Scientist: The target is the chaperone modulatory protein CbpM from Gammaproteobacteria: MSKSEIVVIESQHEHVLFTLEEVCERCDIHVDIIVEMIEYGIVEPVEPIEPIEQSTESIWYFNSHALVRLQRAQRLMNGLELNLSGVALSLELMDEIEELQQRIVILSRQLP

The starting nanobody is: EVQLVESGGGLVQAGGSLRLSCVASGITIEFGLLAWYRQPPGNERDWVATILLGLVNEADSVKGRFTVSRDNAKNTLYLQMNSLEPEDTATYYCWDDQRMIWGQGTLVTVSS

Computed backbone of the complex, before any changes:
């Protein structure tokens, strides 16, 4: 078994978009897994602001936030051996906890 | 400012035990997706253990010998290492997945 690999993507401008092929290569994830992650709501593709070309094909693009989320999902699956539904639930709860923690910080600064 | 600071590394004889600590500041780790990694000399960083709330898992190479735990009151992540082997020699890092930050590392050397 190859050594565990962690890929860290630094925060970038949300205007940078990656194709599905680029995501598969950067994250070392098979396309089938990414499709399932989209179906579970773990990651959401984005539409370009302006269409690049007219196409009847469904084309998925991903911003840097989506890549970070994909890698986190991968670490949950591999590190904690969660299935995709468990990953989706975990990520949703982690998002809510982070939001509440940020709200607490803001409210705490407003106290006399 | 968010920081992770590892400590507890050192020189230990094979078969010995050591407990590493990772003290977090600027964040609360209670609900964090946290992990330990290690980097053997001249090698890439390898996953060791992950913890999220009450869920834990360790790499097969250390399972049964290493235990990850968290003390929420001290905001500290621990790695208890027992039955140490020379192959465990590495710099050990803690990782906070939500903040995508590493600690500075603590060196563990296991002599035969």
């Amino acid at each position: 078994m190859s050594k565990s690999e962690i890929v860290v993507i630094e925060s970038q401008h949300e205007h940078v978009l990656f194709t599905l092929e680029e995501v598969c290569e950067r994250c070392d994830i098979h396309v089938d897994i990414i499709v399932e992650m989209i179906e579970y709501g773990i990651v959401e593709p984005v539409e370009p602001i302006e269409p690049i070309e007219q196409s009847t094909e469904s084309i998925w693009y991903f911003n840097s936030h989506a890549l970070v989320r994909l890698q986190r999902a991968q670490r949950l699956m591999n590190g904690l051996e969660l299935n995709l539904s468990g990953v989706a639930l975990s990520l949703e709860l982690m998002d809510e906890i982070e939001e509440l923690q940020q709200r607490i910080v803001i409210l705490s600064r407003q106290l006399p | 400012e968010v920081q992770l600071v590892e400590s507890g590394g050192g020189l230990v004889q094979a078969g010995g035990s050591l407990r590493l600590s990772c003290v977090a500041s600027g964040i609360t780790i209670e609900f964090g997706l946290l992990a330990w990694y290690r980097q053997p000399p001249g090698n890439e960083r390898d996953w060791v253990a992950t913890i999220l709330l009450g869920l834990v898992n360790e790499a097969d190479s250390v399972k049964g010998r290493f235990t990850v735990s968290r003390d929420n009151a001290k905001n500290t992540l621990y790695l208890q290492m027992n039955s140490l082997e020379p192959e465990d020699t590495a710099t050990y890092y803690c990782w906070d997945d939500q903040r995508m930050i590493w600690g500075q590392g603590t060196l563990v050397t296991v002599s035969s």

Where does it sit?

Colleague: Mostly against the target's helices. Numbering each chain sequentially, the binder's CDR1 meets target Leu76, Met94 and Ile97, its CDR2 covers target Gly79 and Leu80, and its CDR3 reaches target Arg72 and Arg75. All the structures and binding outcomes here come from computer prediction, with no laboratory measurement.

Scientist: Each design alters the binder and is compared with the parent sequence, the best so far. What does Leu55Ile in CDR2 do?

Colleague: Predicted binding is weaker. Leucine rests against target Leu80, which isoleucine only grazes, probably because it branches closer to the backbone. A new backbone hydrogen bond between binder Gln98 and target Arg72 doesn't compensate.

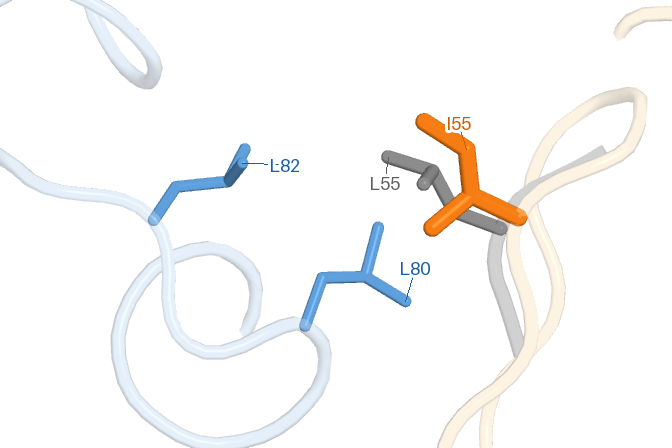
Leu55Ile beside target Leu80 and Leu82, with the old side chain gray, the new one orange and target residues blue. Each close-up shows one of several predicted models, with close polar atoms joined by dashes; some don't hold up in repeat predictions, and the text doesn't count them.

Scientist: And Met100Trp, in CDR3?

Colleague: That makes predicted binding much weaker. Methionine touches target Val8 and Val68. Tryptophan keeps Val68 but trades Val8 for Gln71, and binder Gln98 loses target Met94. The rigid rings may fit poorly where a flexible chain can adapt.

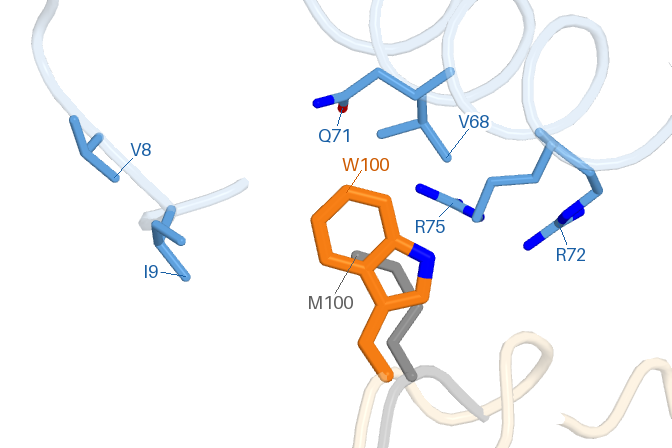
Met100Trp with target Val8, Val68 and Gln71.

Scientist: What about Leu33Phe, in CDR1?

Colleague: Binding is predicted to be stronger. Phenylalanine keeps leucine's contacts with target Leu76 and Met94 and also reaches Arg72 and Arg75, though binder Asn57 stops packing against target Leu80. The broad ring likely fills the space better, and aromatic faces pair well with arginine. This design becomes the parent sequence.

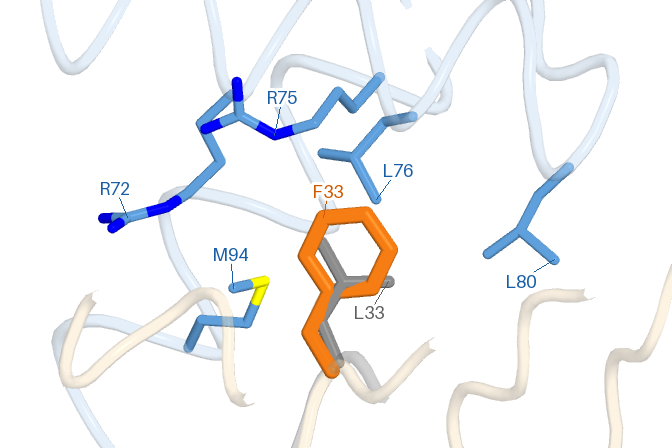
Leu33Phe among target Arg72, Arg75, Leu76 and Met94.

Scientist: How does Asp97Glu in CDR3 fare?

Colleague: Its predicted binding is far weaker. Both acids form salt bridges with target Arg72 and Arg75 and a backbone hydrogen bond to Arg72. Glutamate even adds packing against Arg75, and binder Leu52 gains target Met94, so the contacts don't explain the drop.

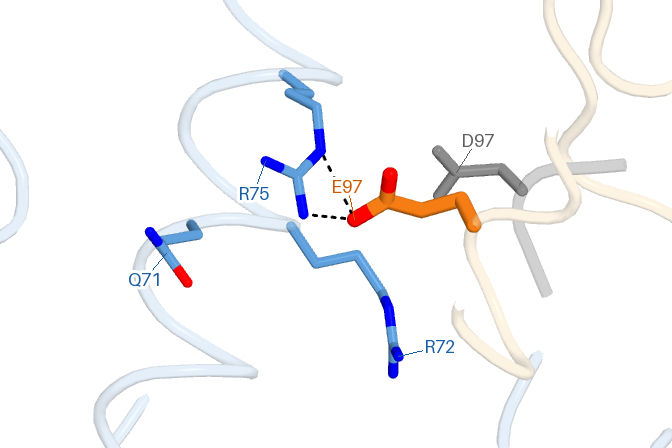
Asp97Glu near target Arg72 and Arg75.

Scientist: What happens with Phe33Gln?

Colleague: Much weaker binding is predicted. The ring lay against target Arg72, Arg75, Leu76 and Met94, whereas with glutamine the model can't place the binder reliably. A polar amide is presumably a poor partner for that partly greasy surface.

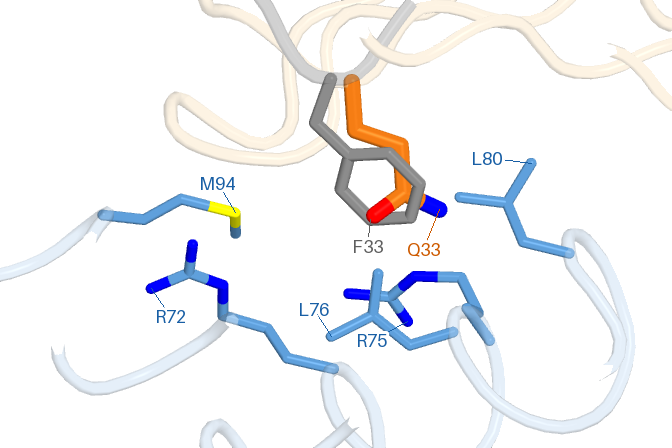
Phe33Gln with target Arg72, Arg75, Leu76 and Met94.

Scientist: And Met100Lys?

Colleague: Predicted binding comes out far weaker. Methionine's contact with target Val68 disappears, and lysine's positive charge sits close to target Arg75. Lysine is similarly long and flexible, but the like charges probably repel.

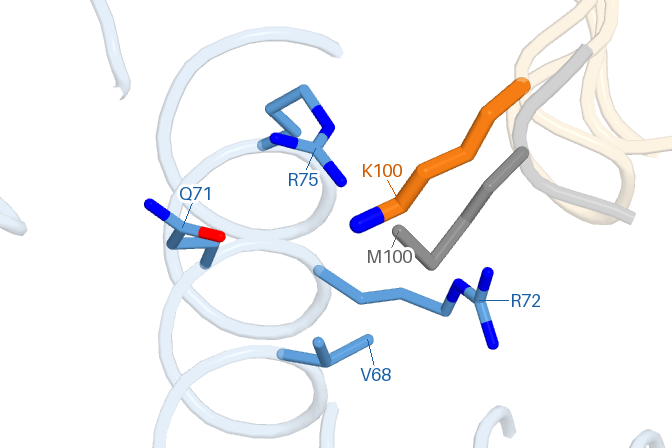
Met100Lys near target Val68 and Arg75.

Scientist: What does Asp97Gln do?

Colleague: It leaves predicted binding much weaker, with no dependable placement of the binder. A neutral amide can't reproduce aspartate's salt bridges to target Arg72 and Arg75. Charge likely matters, although glutamate's result suggests that charge alone isn't enough.

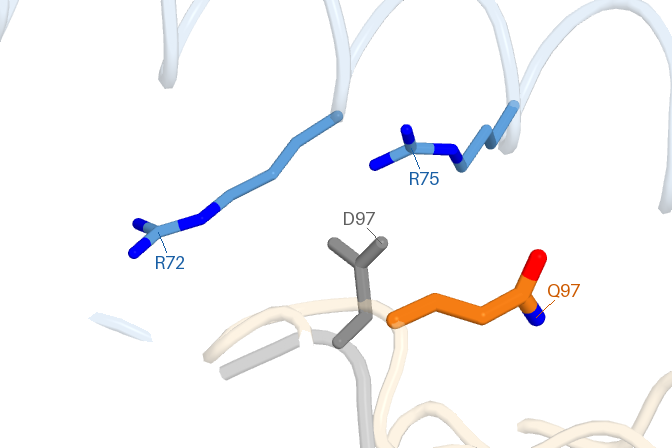
Asp97Gln beside target Arg72 and Arg75.

Scientist: How about Leu52Phe, in CDR2?

Colleague: The prediction is stronger binding. Leucine packs against target Leu80, while phenylalanine spans Leu80, Ser90 and Met94. Covering more of this largely nonpolar patch probably helps. The parent sequence now carries both Leu33Phe and Leu52Phe.

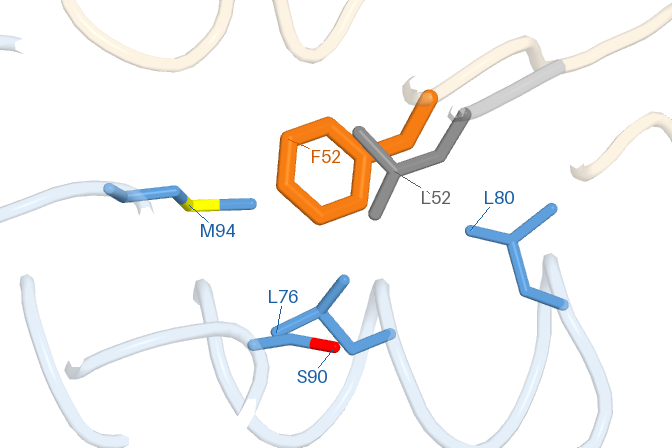
Leu52Phe with target Leu80, Ser90 and Met94.

Scientist: What follows from Phe33Tyr?

Colleague: Far weaker predicted binding. Tyrosine keeps target Arg75, Leu76 and Met94, adds Leu80 and hydrogen-bonds to the Arg75 backbone, but gives up Arg72. Elsewhere, binder Phe52 gains target Leu76 and binder Gln98 loses target Met94. Accommodating the hydroxyl may shift the ring at a cost the hydrogen bond can't repay.

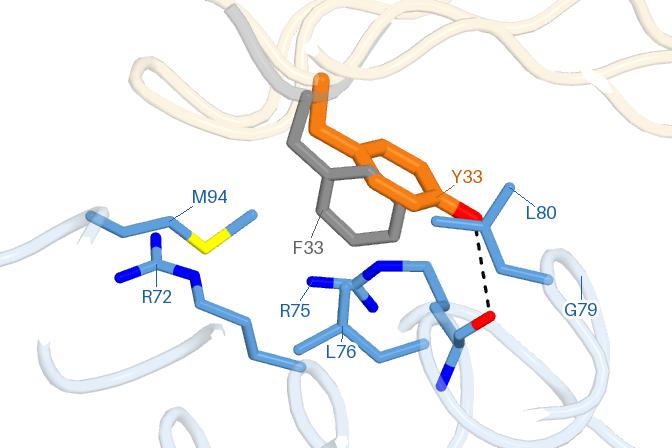
Phe33Tyr among target Arg72, Arg75, Leu76, Leu80 and Met94.

Scientist: And Leu53Trp, in CDR2?

Colleague: This design is predicted to bind more weakly. Leucine only brushes target Leu93, whereas tryptophan settles against target Ile97. That looks like a useful hydrophobic contact, so the loss has no clear explanation in the contacts.

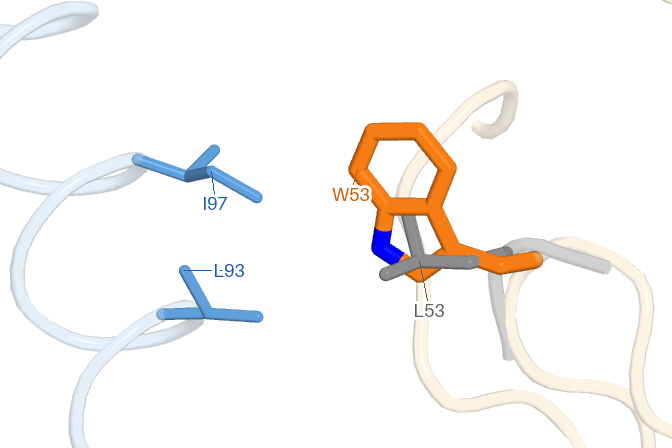
Leu53Trp near target Leu93 and Ile97.

Scientist: Where does Phe33Val leave things?

Colleague: With much weaker predicted binding. Valine holds target Leu76 and Met94 but seems too short to reach Arg72 and Arg75. Binder Leu55 and Met100 also lose target Leu80 and Val68, respectively, although binder Asn57 picks up target Glu81 and binder Gln98 gains a backbone hydrogen bond with target Arg72.

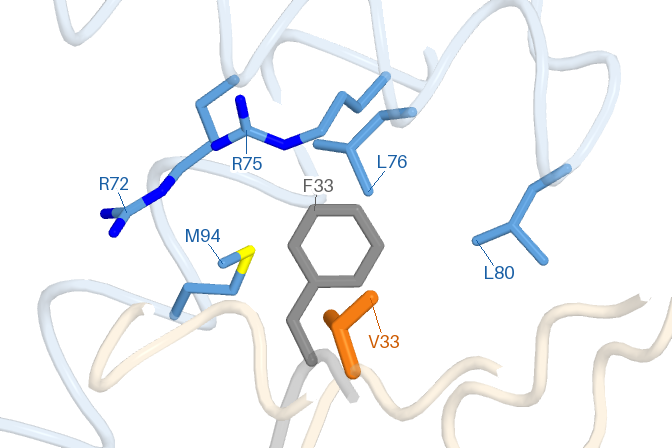
Phe33Val with target Arg72, Arg75, Leu76 and Met94.

Scientist: What does Asp97Glu do now that the parent sequence has Phe52?

Colleague: Predicted binding is again weaker, though less sharply. The salt bridges to target Arg72 and Arg75 and the backbone hydrogen bond persist, with added packing against Arg75. Perhaps the longer, more flexible chain costs more to hold in place, but the contacts don't establish that.

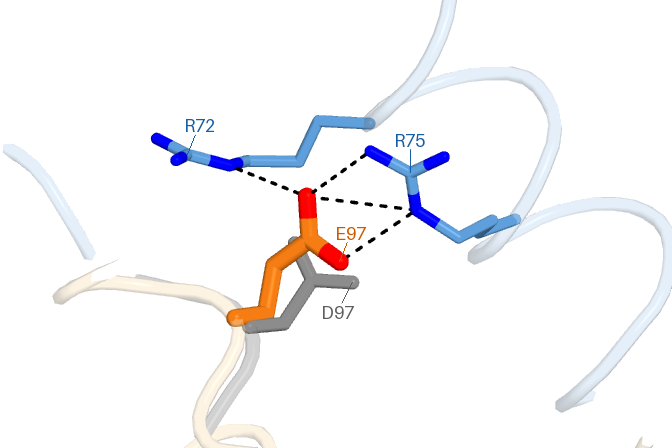
Asp97Glu beside target Arg72 and Arg75.

Scientist: And Phe33Ala?

Colleague: Binding is expected to be far weaker. Alanine loses target Arg72 and Arg75 and scarcely reaches Leu76 and Met94, probably leaving a gap where the ring was. Binder Gln98 exchanges its packing on target Met94 for a hydrogen bond to target Gln101, and binder Asn57 meets target Glu81, but these don't make up for it.

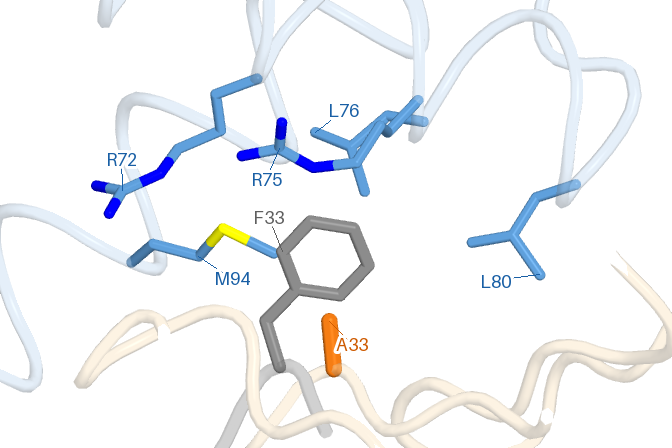
Phe33Ala among target Arg72, Arg75, Leu76 and Met94.

Scientist: What about Arg99Met, in CDR3?

Colleague: Predicted binding gets weaker. Arginine just skims target Gln101, and methionine finds no lasting partner. Binder Thr50 gains target Gly79, but binder Phe33 loses target Arg72 and binder Gln98 loses target Met94. The arginine may therefore help indirectly, by positioning its neighbors.

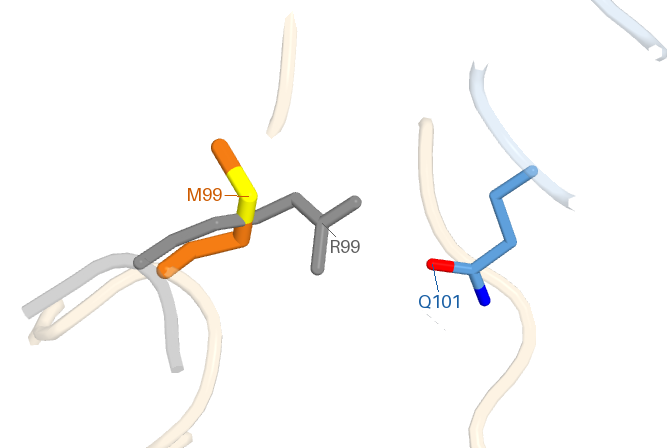
Arg99Met near target Gln101.

Scientist: How does Leu53Phe compare?

Colleague: Predicted binding is essentially unchanged. Leucine's faint contact with target Leu93 gives way to packing against target Ile97, and binder Phe33 gains target Leu80. As with tryptophan, reaching Ile97 from here brings no evident benefit, so the parent sequence keeps leucine.

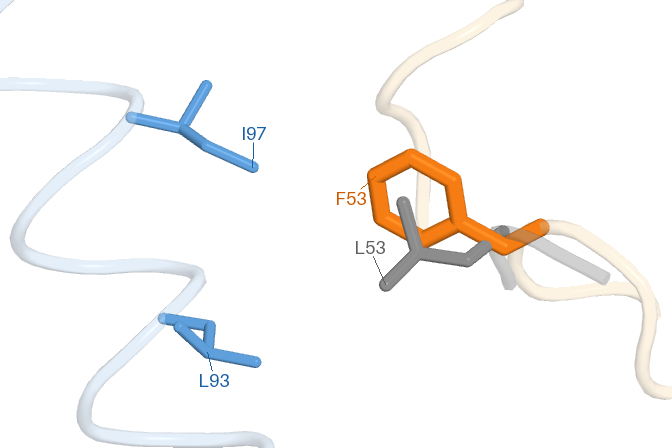
Leu53Phe with target Leu93 and Ile97.

Scientist: What does Asn57Phe in CDR2 do?

Colleague: The model predicts much weaker binding. Asparagine hydrogen-bonds to the backbone of target Gly79, which a phenyl ring cannot do. Phenylalanine lies against target Leu76, Gly79 and Leu80, but the binder sits in a different pose. The hydrogen bond may help fix its orientation, or the ring may be too bulky.

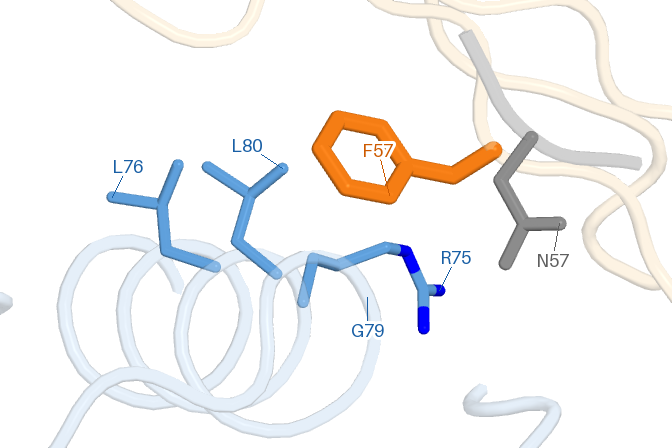
Asn57Phe near target Leu76, Gly79 and Leu80, with the old binder laid onto the new pose.

Scientist: And Phe31Trp, in CDR1?

Colleague: Predicted binding stays about level. Either ring rests on target Ile97, so the extra bulk seems to add little. Binder Tyr37 gains target Ile6, while binder Glu44 comes near the like-charged target Glu5. The change isn't kept.

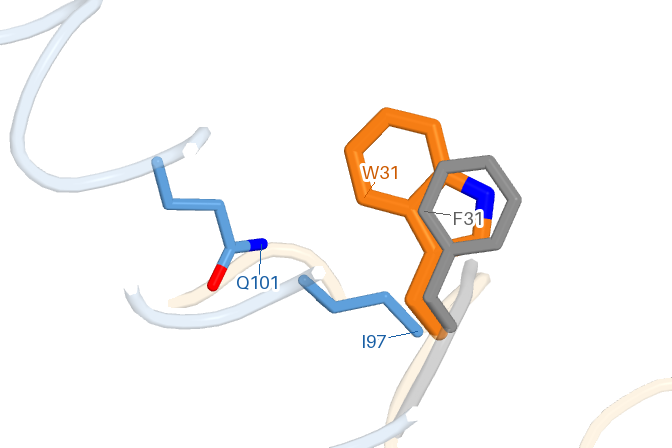
Phe31Trp beside target Ile97 and Gln101.

Scientist: Which design is best overall?

Colleague: The one with Leu33Phe and Leu52Phe, which has a confidently modelled interface and stronger predicted binding than the start: EVQLVESGGGLVQAGGSLRLSCVASGITIEFGFLAWYRQPPGNERDWVATIFLGLVNEADSVKGRFTVSRDNAKNTLYLQMNSLEPEDTATYYCWDDQRMIWGQGTLVTVSS

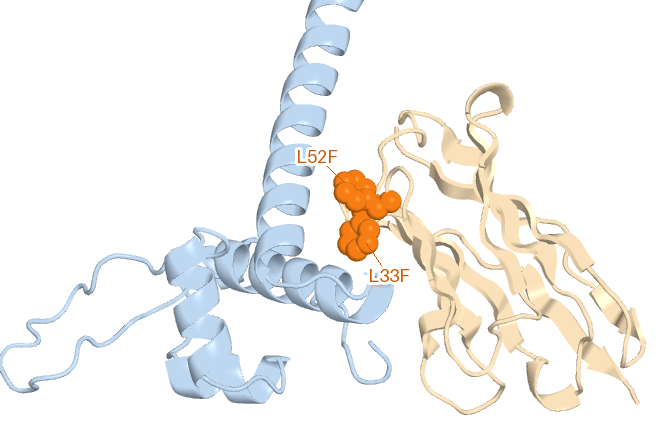
The whole final complex, with the target pale blue, the binder pale orange and the side chains of Leu33Phe and Leu52Phe as orange spheres.

Scientist: So what does this target want from a binder?

Colleague: The predictions favor phenylalanine at binder positions 33 and 52, the first against target Arg72, Arg75, Leu76 and Met94, the second across target Leu80, Ser90 and Met94. They also favor a short acid, binder Asp97, between the target's two arginines, and binder Asn57 hydrogen-bonded to the target's Gly79 backbone.

Around these, they prefer binder Leu55 on target Leu80, a flexible, uncharged binder Met100 on target Val68, and arginine over methionine at binder position 99. Binder position 31 accepts either phenylalanine or tryptophan against target Ile97, and position 53 accepts leucine or phenylalanine.

On the binder, the predictions argue against smaller or more polar side chains at 33, even tyrosine, against lengthening or neutralizing the acid at 97, and against isoleucine at 55. They also disfavor tryptophan at 53 or 100, phenylalanine at 57, and a positive charge at 100, close to target Arg75.